# Shaping a nanobody against a TTHB210-like domain

The surface that this nanobody covered on its target, a TTHB210-like domain-containing protein from Pseudomonadota, was made mostly of loops, with contributions from helices and a strand. It offered a mixture of nonpolar side chains, charged groups and exposed backbone.

Target sequence: MIHVCRTIAVSLLFGLTTSAIAATENLPLASTLPADVVKISPVVPAMGEHWANPKDLPLGPIYGVSEGRVIFLEFMIDRDTLAKGTSFTDLKSKAGIPLPSVEHVDFDWEPDGHEGYTVPHYDIHLYFVPHNEHMAIKP

Starting nanobody: QVQLQESGGGLVQPGGSLRLSCAASGFTIRSVIMRWYRQAPGEEREFVAFILAGNGVTNYADSVKGRFTISRDNGKNTLYLQMNSLKPEDTAVYFCVAIFGLTDWSWGQGTQVTVSS

Structure prediction before any mutation:
């Protein structure tokens, strides 16, 4: 009885594909974002699409979307605002839905900015997926 | 330095159209986020429309979607707001805004739009 239960459990644990499927299924669907959160970029390599309420720009929150699922929360803080010593507290999602645990944070320096925000700034990405996985995203 | 000069406001009947212009100097309009805001007497400034730097993605407040169009002419360094099907509730001072950073917004002086019969 006990030996049969352990054998079945070990077989289920060796099904690593279920863990990967569960992690993907834990990512929020972009369709559950508020209606005023709109797509503002095509797929960007290593990041996916950027979605935001335009009223929240340039700070954010900005939502990263890959294959219909939210993979990060992002904020943009320009160099000159940081140099003034301006504090930003309680930075969070405005989506009104639970977000997964943060897997890692990237502080991405953009010396010339990027499409959509061309002043020198940091992109602060709170990723819900492993670094190697989002680095593999292609247009 | 940075200057934003709005024009094209005025008195118009309901259902009419106006085109606002915002001539920019001291920076390249394509390089920053540009917005239109409006303010009715006794009220807070209200977001109307934006256009992103570079790619020019646009969006609008729900109250103006389908009636207003933001655009820019990079050759003239000028931002526009085409306002169609104007309503009395569109009566406000309209401001052109350039965003250089989270705490570095430049505002024009504003242009009055009055919609009344």
């Amino acid at each position: 009885m006990i030996h049969v239960c352990r054998t079945i459990a070990v077989s289920l644990l060796f099904g690593l594909t279920t863990s990967a499927i569960a992690a993907t299924e834990n990512l929020p669907l972009a369709s559950t974002l508020p209606a005023d959160v709109v797509k503002i970029s095509p797929v960007v390599p290593a990041m996916g699409e950027h979605w935001a309420n335009p009223k929240d720009l340039p700070l954010g929150p900005i939502y990263g979307v890959s294959e219909g699922r939210v993979i990060f929360l992002e904020f943009m803080i320009d160099r000159d605002t940081l140099a003034k010593g301006t504090s930003f507290t309680d930075l969070k999602s405005k989506a009104g839905i639970p977000l997964p645990s943060v897997e890692h944070v990237d502080f991405d320096w953009e010396p010339d900015g990027h499409e959509g925000y061309t002043v020198p700034h940091y992109d602060i990405h709170l990723y819900f997926v492993p670094h190697n996985e989002h680095m593999a995203i292609k247009p | 330095q940075v200057q934003l000069q709005e024009s094209g406001g005025g008195l118009v009947q309901p259902g009419g159209s106006l085109r606002l212009s915002c001539a920019a100097s001291g920076f390249t309009i394509r390089s920053v986020i540009m917005r239109w805001y409006r303010q009715a007497p006794g009220e807070e400034r209200e977001f109307v429309a934006f256009i992103l730097a570079g790619n020019g993605v646009t969006n609008y407040a729900d109250s103006v979607k389908g009636r207003f169009t933001i655009s820019r002419d990079n050759g003239k360094n000028t931002l526009y707001l085409q306002m169609n099907s104007l309503k009395p509730e569109d009566t406000a001072v309209y401001f052109c805004v350039a965003i250089f950073g989270l705490t570095d917004w430049s505002w024009g002086q504003g242009t009055q739009v009055t919609v009344s019969s």

All structures and effects on binding came from a computer model's assessment of the interface, not from measurement. Residues are numbered sequentially along each chain, not by an antibody scheme. Each mutant was compared with the baseline, the best design up to that point.

## 1. Ser31→Lys/Leu102→Ile

In the binder's CDR1, Ser31 hydrogen-bonded through its backbone to target Thr118. In CDR3, Leu102 lay against target Pro58, Leu59, Ile77, Thr81 and Phe88, with its backbone bonded to Asp78.

Computed binding went up, and the double mutant became the baseline. Both backbone bonds survived, and Ile102 kept all of leucine's partners except Pro58. Its branching may have suited this largely nonpolar patch better, but neither mutation was tested alone.

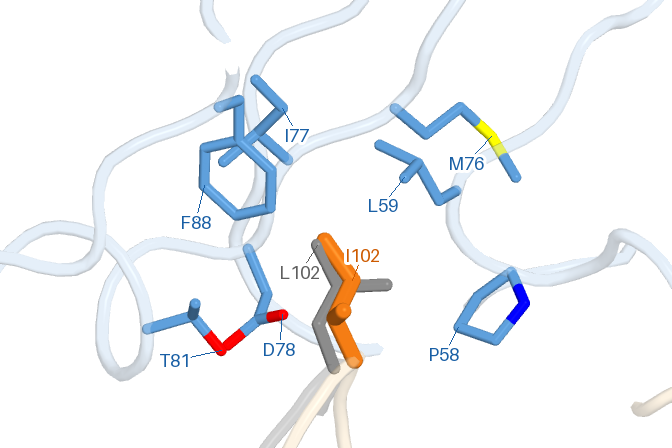
Leu102→Ile near target Leu59, Ile77 and Phe88, with the old side chain gray, the new one orange and target residues blue. Here and below, any dashes link polar atoms that lie close in one sampled model; only those that persist from model to model count as bonds in the text.

## 2. Ile102→Thr

The binder's Ile102 nestled among target Leu59, Ile77, Thr81 and Phe88. With threonine there, computed binding went down, so isoleucine stayed.

Thr102 retained only the Phe88 contact and the backbone bond to Asp78. Elsewhere, binder Ile33 reached target Tyr117, and binder Leu52 reached target Ile40. Threonine branches like isoleucine but is smaller and polar, so it probably left the patch poorly covered.

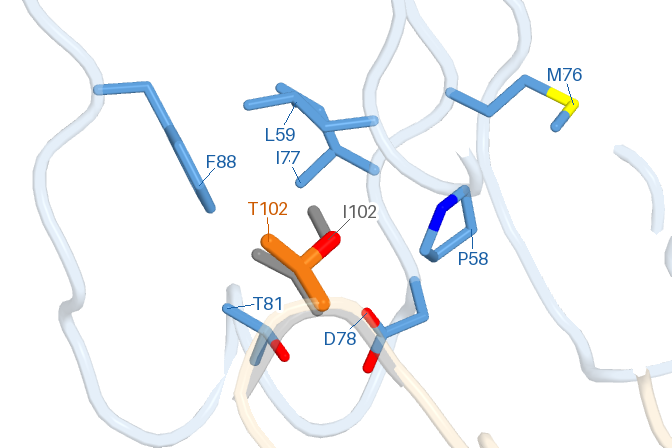
Ile102→Thr beside target Leu59, Ile77, Asp78 and Phe88.

## 3. Gly54→Ser

Gly54, in the binder's CDR2, only grazed target Glu115. Serine sent computed binding down sharply and was discarded.

Ser54 made fuller contact with Glu115, which did not explain the loss. Glycine can adopt backbone angles that strain other residues, and this loop may have needed that freedom.

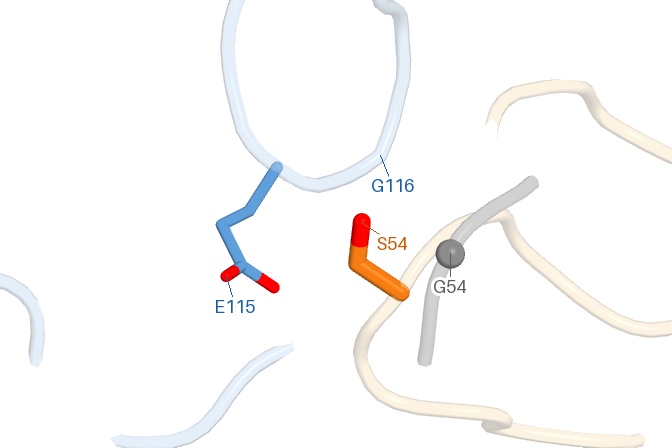
Gly54→Ser next to target Glu115 and Gly116.

## 4. Ile33→Met

In the baseline, Ile33 of CDR1 made only glancing contact with target Pro58, Gly116 and Tyr117. Computed binding went up with methionine, which was carried forward.

Met33 settled against target Leu57, Pro58 and Tyr117. Its longer, flexible side chain probably reached nonpolar surface that isoleucine could only skim.

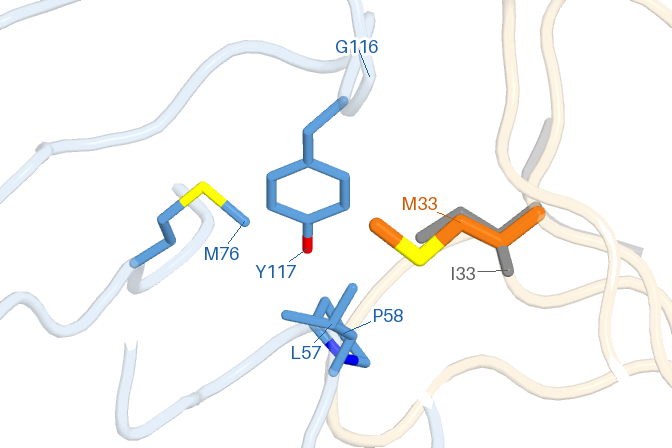
Ile33→Met among target Leu57, Pro58 and Tyr117.

## 5. Arg35→Phe

Arg35 of CDR1 hydrogen-bonded to the target backbone at Pro54 and Leu57. On its replacement by phenylalanine, computed binding went far down, and the baseline kept arginine.

Phe35 scarcely reached either residue, although binder Asn59 picked up a contact with target Val38. In this background, the ring apparently gave up the hydrogen bonds without providing close packing in return.

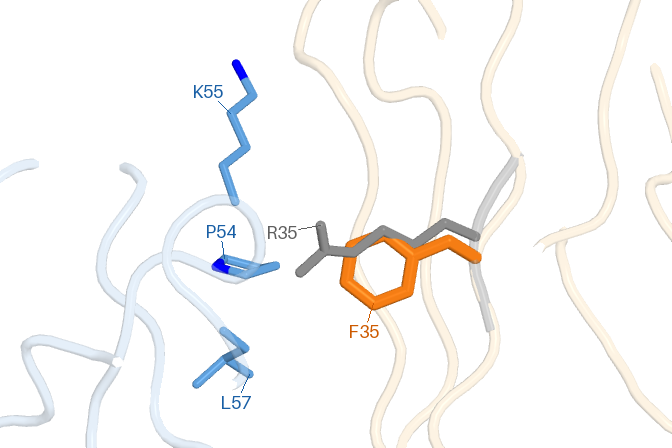
Arg35→Phe alongside target Pro54, Lys55 and Leu57.

## 6. Leu52→Phe

The binder's Leu52, in CDR2, rested on target Gly116. The mutation brought computed binding down and was dropped.

Phe52 touched target Ile40 and Leu57 as well as Gly116, so lost contact was not the explanation. Perhaps the rigid ring crowded its neighbours: touching more residues need not mean fitting better.

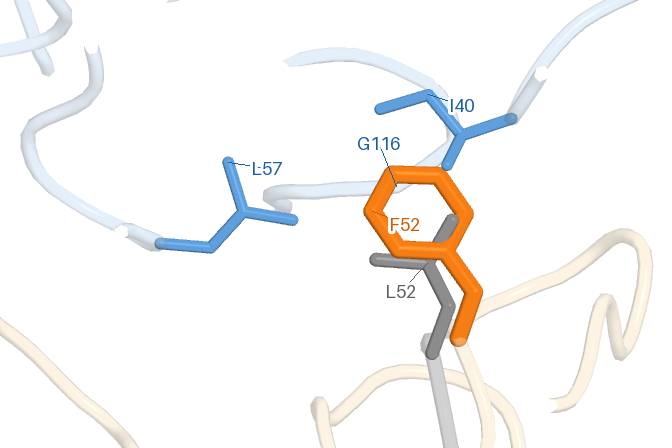
Leu52→Phe with target Ile40, Leu57 and Gly116.

## 7. Asn59→Ala

Asn59 of CDR2 leaned on target Pro54. Here computed binding went up, and Ala59 joined the baseline.

Alanine touched the same proline, so the contacts gave no clear reason. A methyl group may have suited the nonpolar ring better than an amide, which is costly to strip of water.

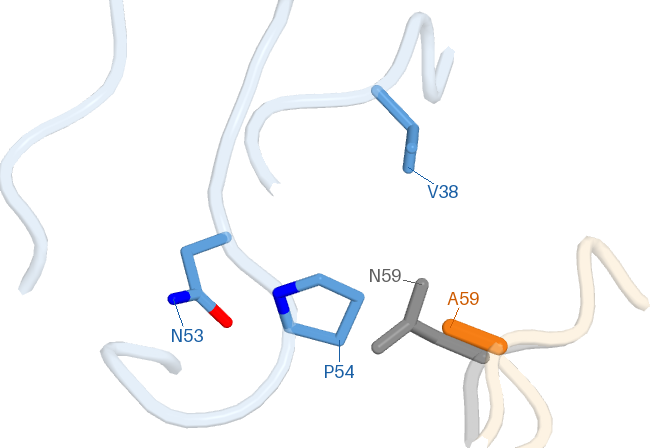
Asn59→Ala near target Val38, Asn53 and Pro54.

## 8. Arg35→Trp/Ala59→Asp/Ile102→Glu

Binder Arg35 bonded to the backbone of target Pro54 and Leu57, binder Ala59 touched that proline, and binder Ile102 covered target Leu59, Ile77 and Phe88. Computed binding went down steeply, and none of the mutations was kept.

The mutant could not be placed reliably on the target, leaving its contacts unknown. Putting negative charges against nonpolar surface was a plausible cost, but could not be separated from the effect of the bulky tryptophan.

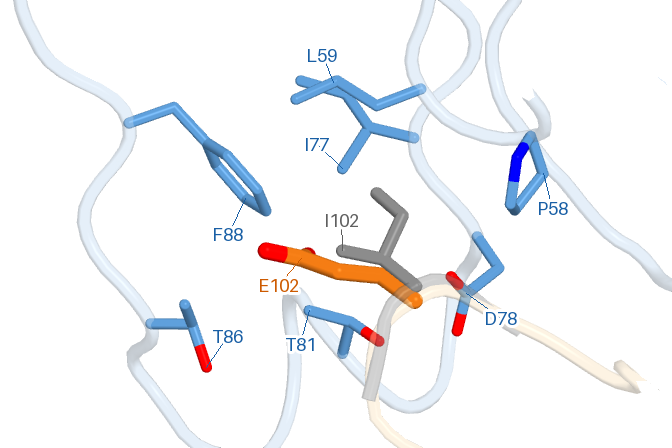
Ile102→Glu, laid onto the earlier design's pose, near target Leu59, Ile77, Asp78 and Phe88.

## 9. Lys31→Tyr/Arg35→Leu/Asn55→His

The binder's Lys31 bonded through its backbone to target Thr118, and its Arg35 held the target backbone at Pro54 and Leu57. Asn55 of CDR2 bonded to the backbone of target Ile40 and, through its own backbone, to target Glu115. Together the mutations drove computed binding far down, leaving the baseline unchanged.

Tyr31 and His55 kept their own backbone bonds and added packing against those partners, while binder Phe47 gained target Pro54. However, Leu35 had no lasting contact, and the bond to Ile40 was gone. Either loss could have outweighed the added packing.

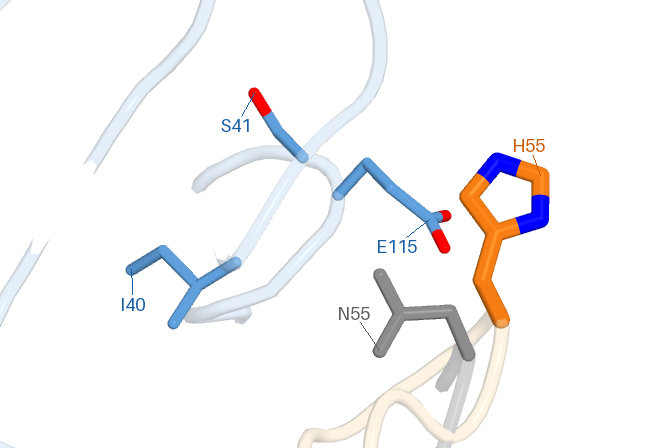
Asn55→His beside target Ile40, Ser41 and Glu115.

## 10. Arg35→Val/Asn55→Asp/Ile102→Met

Binder Arg35 and Asn55 supplied the hydrogen bonds just described, while binder Ile102 sat against target Leu59, Ile77 and Phe88. Computed binding went down by a wide margin, and the mutant was set aside.

No trustworthy arrangement of the complex emerged. Neither valine nor charged aspartate can donate a side-chain hydrogen bond, which may have mattered, but no single mutation could be blamed.

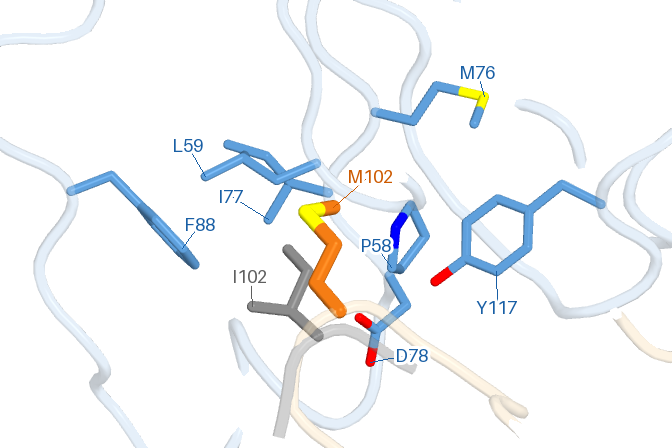
Ile102→Met, superimposed on the earlier design's pose, near target Leu59, Ile77 and Phe88.

## 11. Asp104→Asn

Asp104 of CDR3 had no persistent partner on the target. Computed binding stayed about level, and the baseline retained aspartate.

Asn104 was equally unengaged, suggesting that the charge here mattered little.

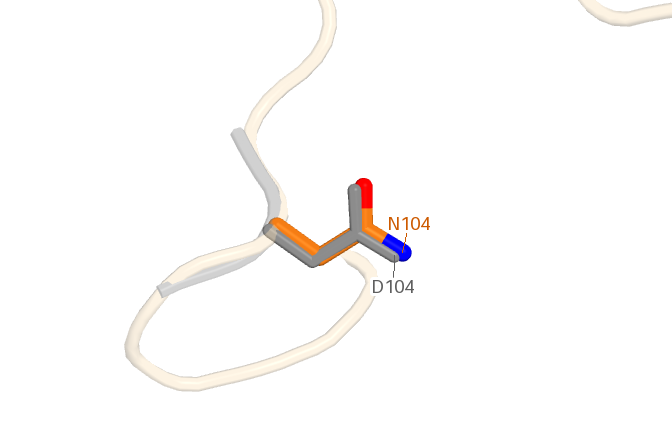
Asp104→Asn, with no target residue close enough to be drawn.

## 12. Arg35→Tyr/Ile99→Val/Asp104→Asn

Binder Arg35 bonded to the backbone of target Pro54 and Leu57. In CDR3, Ile99 touched target Pro58, while Asp104 made no regular contact. Computed binding went up, and all three mutations entered the baseline.

Tyr35 lost the bond to Leu57 but both bonded to the backbone of Pro54 and pressed against that residue. Val99 still met Pro58, and Asn104 remained free. Tyrosine's packing may have helped, as may the smaller valine, but the gain belonged to the combination.

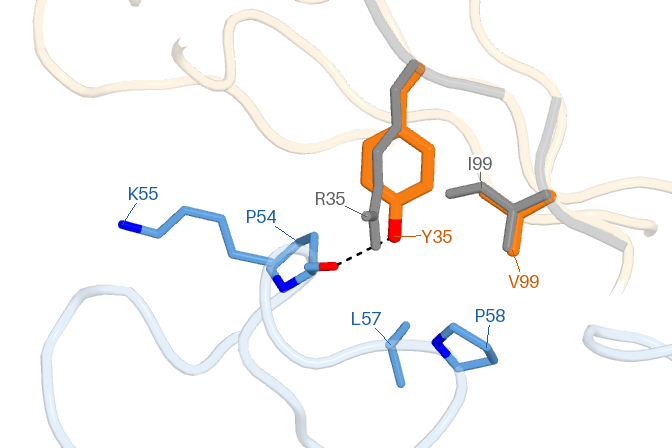
Arg35→Tyr/Ile99→Val with target Pro54, Lys55, Leu57 and Pro58.

## 13. Val57→Ala

The binder's Val57, in CDR2, lay against target Ile40. Trimming it to alanine left computed binding essentially unchanged, and valine remained.

Ala57 still reached Ile40, so valine's extra bulk seemed to add little.

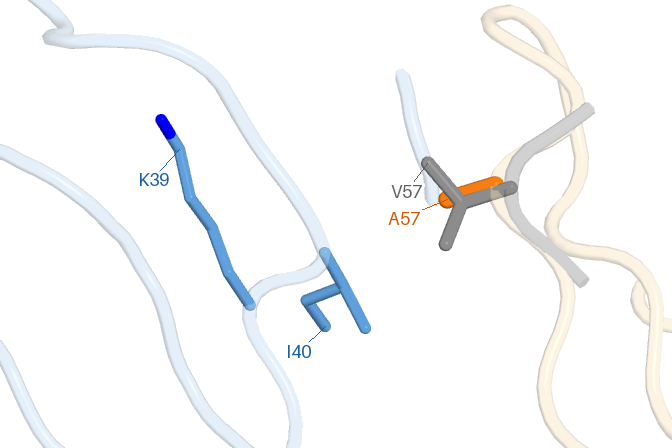
Val57→Ala next to target Lys39 and Ile40.

## 14. Tyr35→Phe

Binder Tyr35 rested on target Pro54 and hydrogen-bonded to its backbone. Without the hydroxyl, computed binding hardly moved, and the baseline kept tyrosine.

Phe35 lost the bond but preserved the packing, suggesting that the ring was enough. Yet phenylalanine had been very costly in mutant 5. The binder had since acquired Ala59, Val99 and Asn104, and one or more of these may have let the ring sit closer. A residue's worth can depend on the sequence around it.

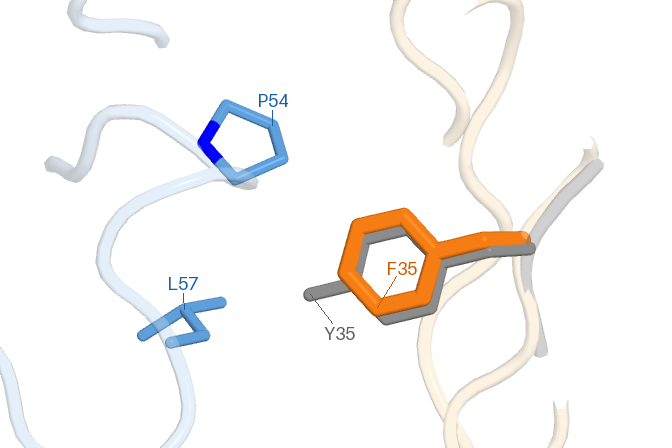
Tyr35→Phe beside target Pro54 and Leu57.

## 15. Ile102→Met

Ile102 of the binder contacted target Leu59, Ile77, Thr81 and Phe88. Methionine, now introduced alone, took computed binding down and was not adopted.

Met102 kept the backbone bond to target Asp78 and most of the packing, but lost Ile77. An unbranched chain probably fitted this patch less snugly, despite being nonpolar.

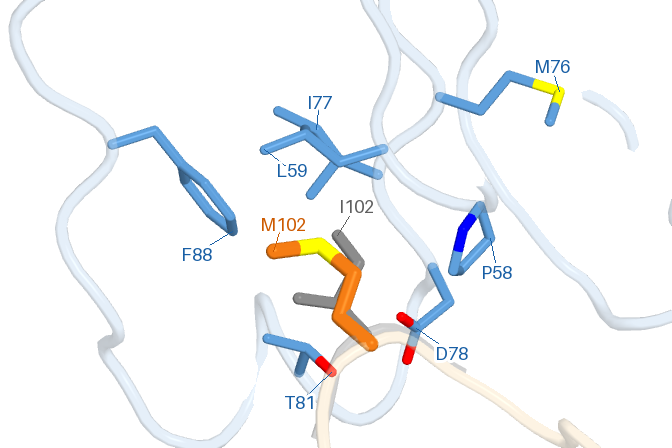
Ile102→Met among target Leu59, Ile77, Thr81 and Phe88.

## 16. Phe50→Gly/Gly101→Asp

Phe50 of CDR2 covered target Pro54 and Leu57, while Gly101 of CDR3 lightly brushed target Pro58, Asp78 and Tyr117. Computed binding went down heavily, and both mutations were rejected.

Gly50 made no stable contact, and binder Leu52 shifted from target Gly116 to Leu57. Asp101 pressed on target Asp78, with target Asp80 also close. Lost aromatic packing and repulsion between like charges were both likely costs, though their shares were unknown.

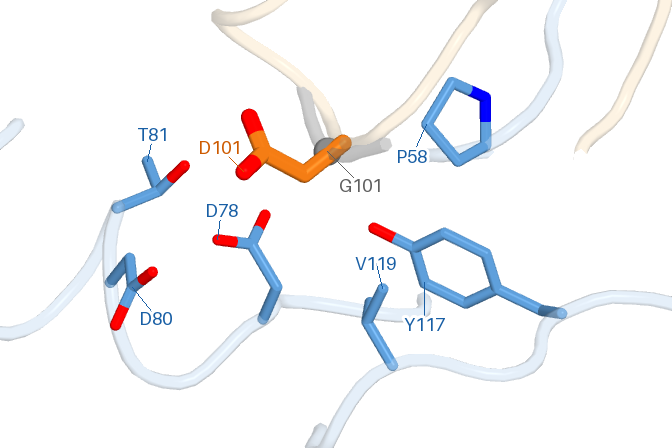
Gly101→Asp near target Pro58, Asp78, Asp80 and Tyr117.

## The resulting design

The best design overall was mutant 12, whose computed binding was far above that of the start. It carried Ser31→Lys/Ile33→Met/Arg35→Tyr/Asn59→Ala/Ile99→Val/Leu102→Ile/Asp104→Asn, and its interface was predicted with confidence.

Final sequence: QVQLQESGGGLVQPGGSLRLSCAASGFTIRKVMMYWYRQAPGEEREFVAFILAGNGVTAYADSVKGRFTISRDNGKNTLYLQMNSLKPEDTAVYFCVAVFGITNWSWGQGTQVTVSS

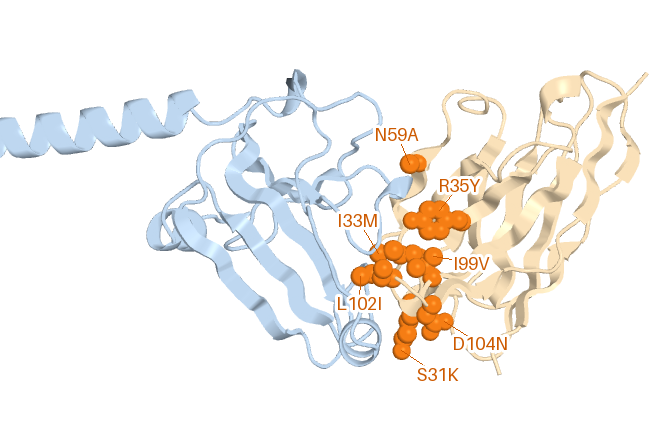
The whole final complex, with the target pale blue, the binder pale orange and side chains that differ from the start as orange spheres.

## What this target wants from a binder

The predictions favored nonpolar cover for target Pro54, Leu57 and Pro58. The binder supplied it with a long methionine at 33, aromatic rings at 47 and 50, a small alanine at 59 and valine at 99. Tyrosine and phenylalanine served about equally at binder position 35 in the final background, although arginine had far outperformed phenylalanine earlier.

Against target Leu59, Ile77 and Phe88, the predictions preferred isoleucine at binder position 102 to threonine or methionine. Hydrogen bonds completed the modelled interface: binder Asn55 to target Ile40, binder Thr103 to target Thr81 and Lys84, and the binder backbone at 31 and 102 to target Thr118 and Asp78, respectively.

On the binder, the predictions also favored keeping Gly54 and avoiding phenylalanine at 52, while tolerating alanine at 57 and asparagine at 104. With less certainty, because the mutations came in groups, they argued against removing the ring at 50, placing leucine, valine or tryptophan at 35, replacing Asn55, or putting acidic side chains at 59, 101 or 102.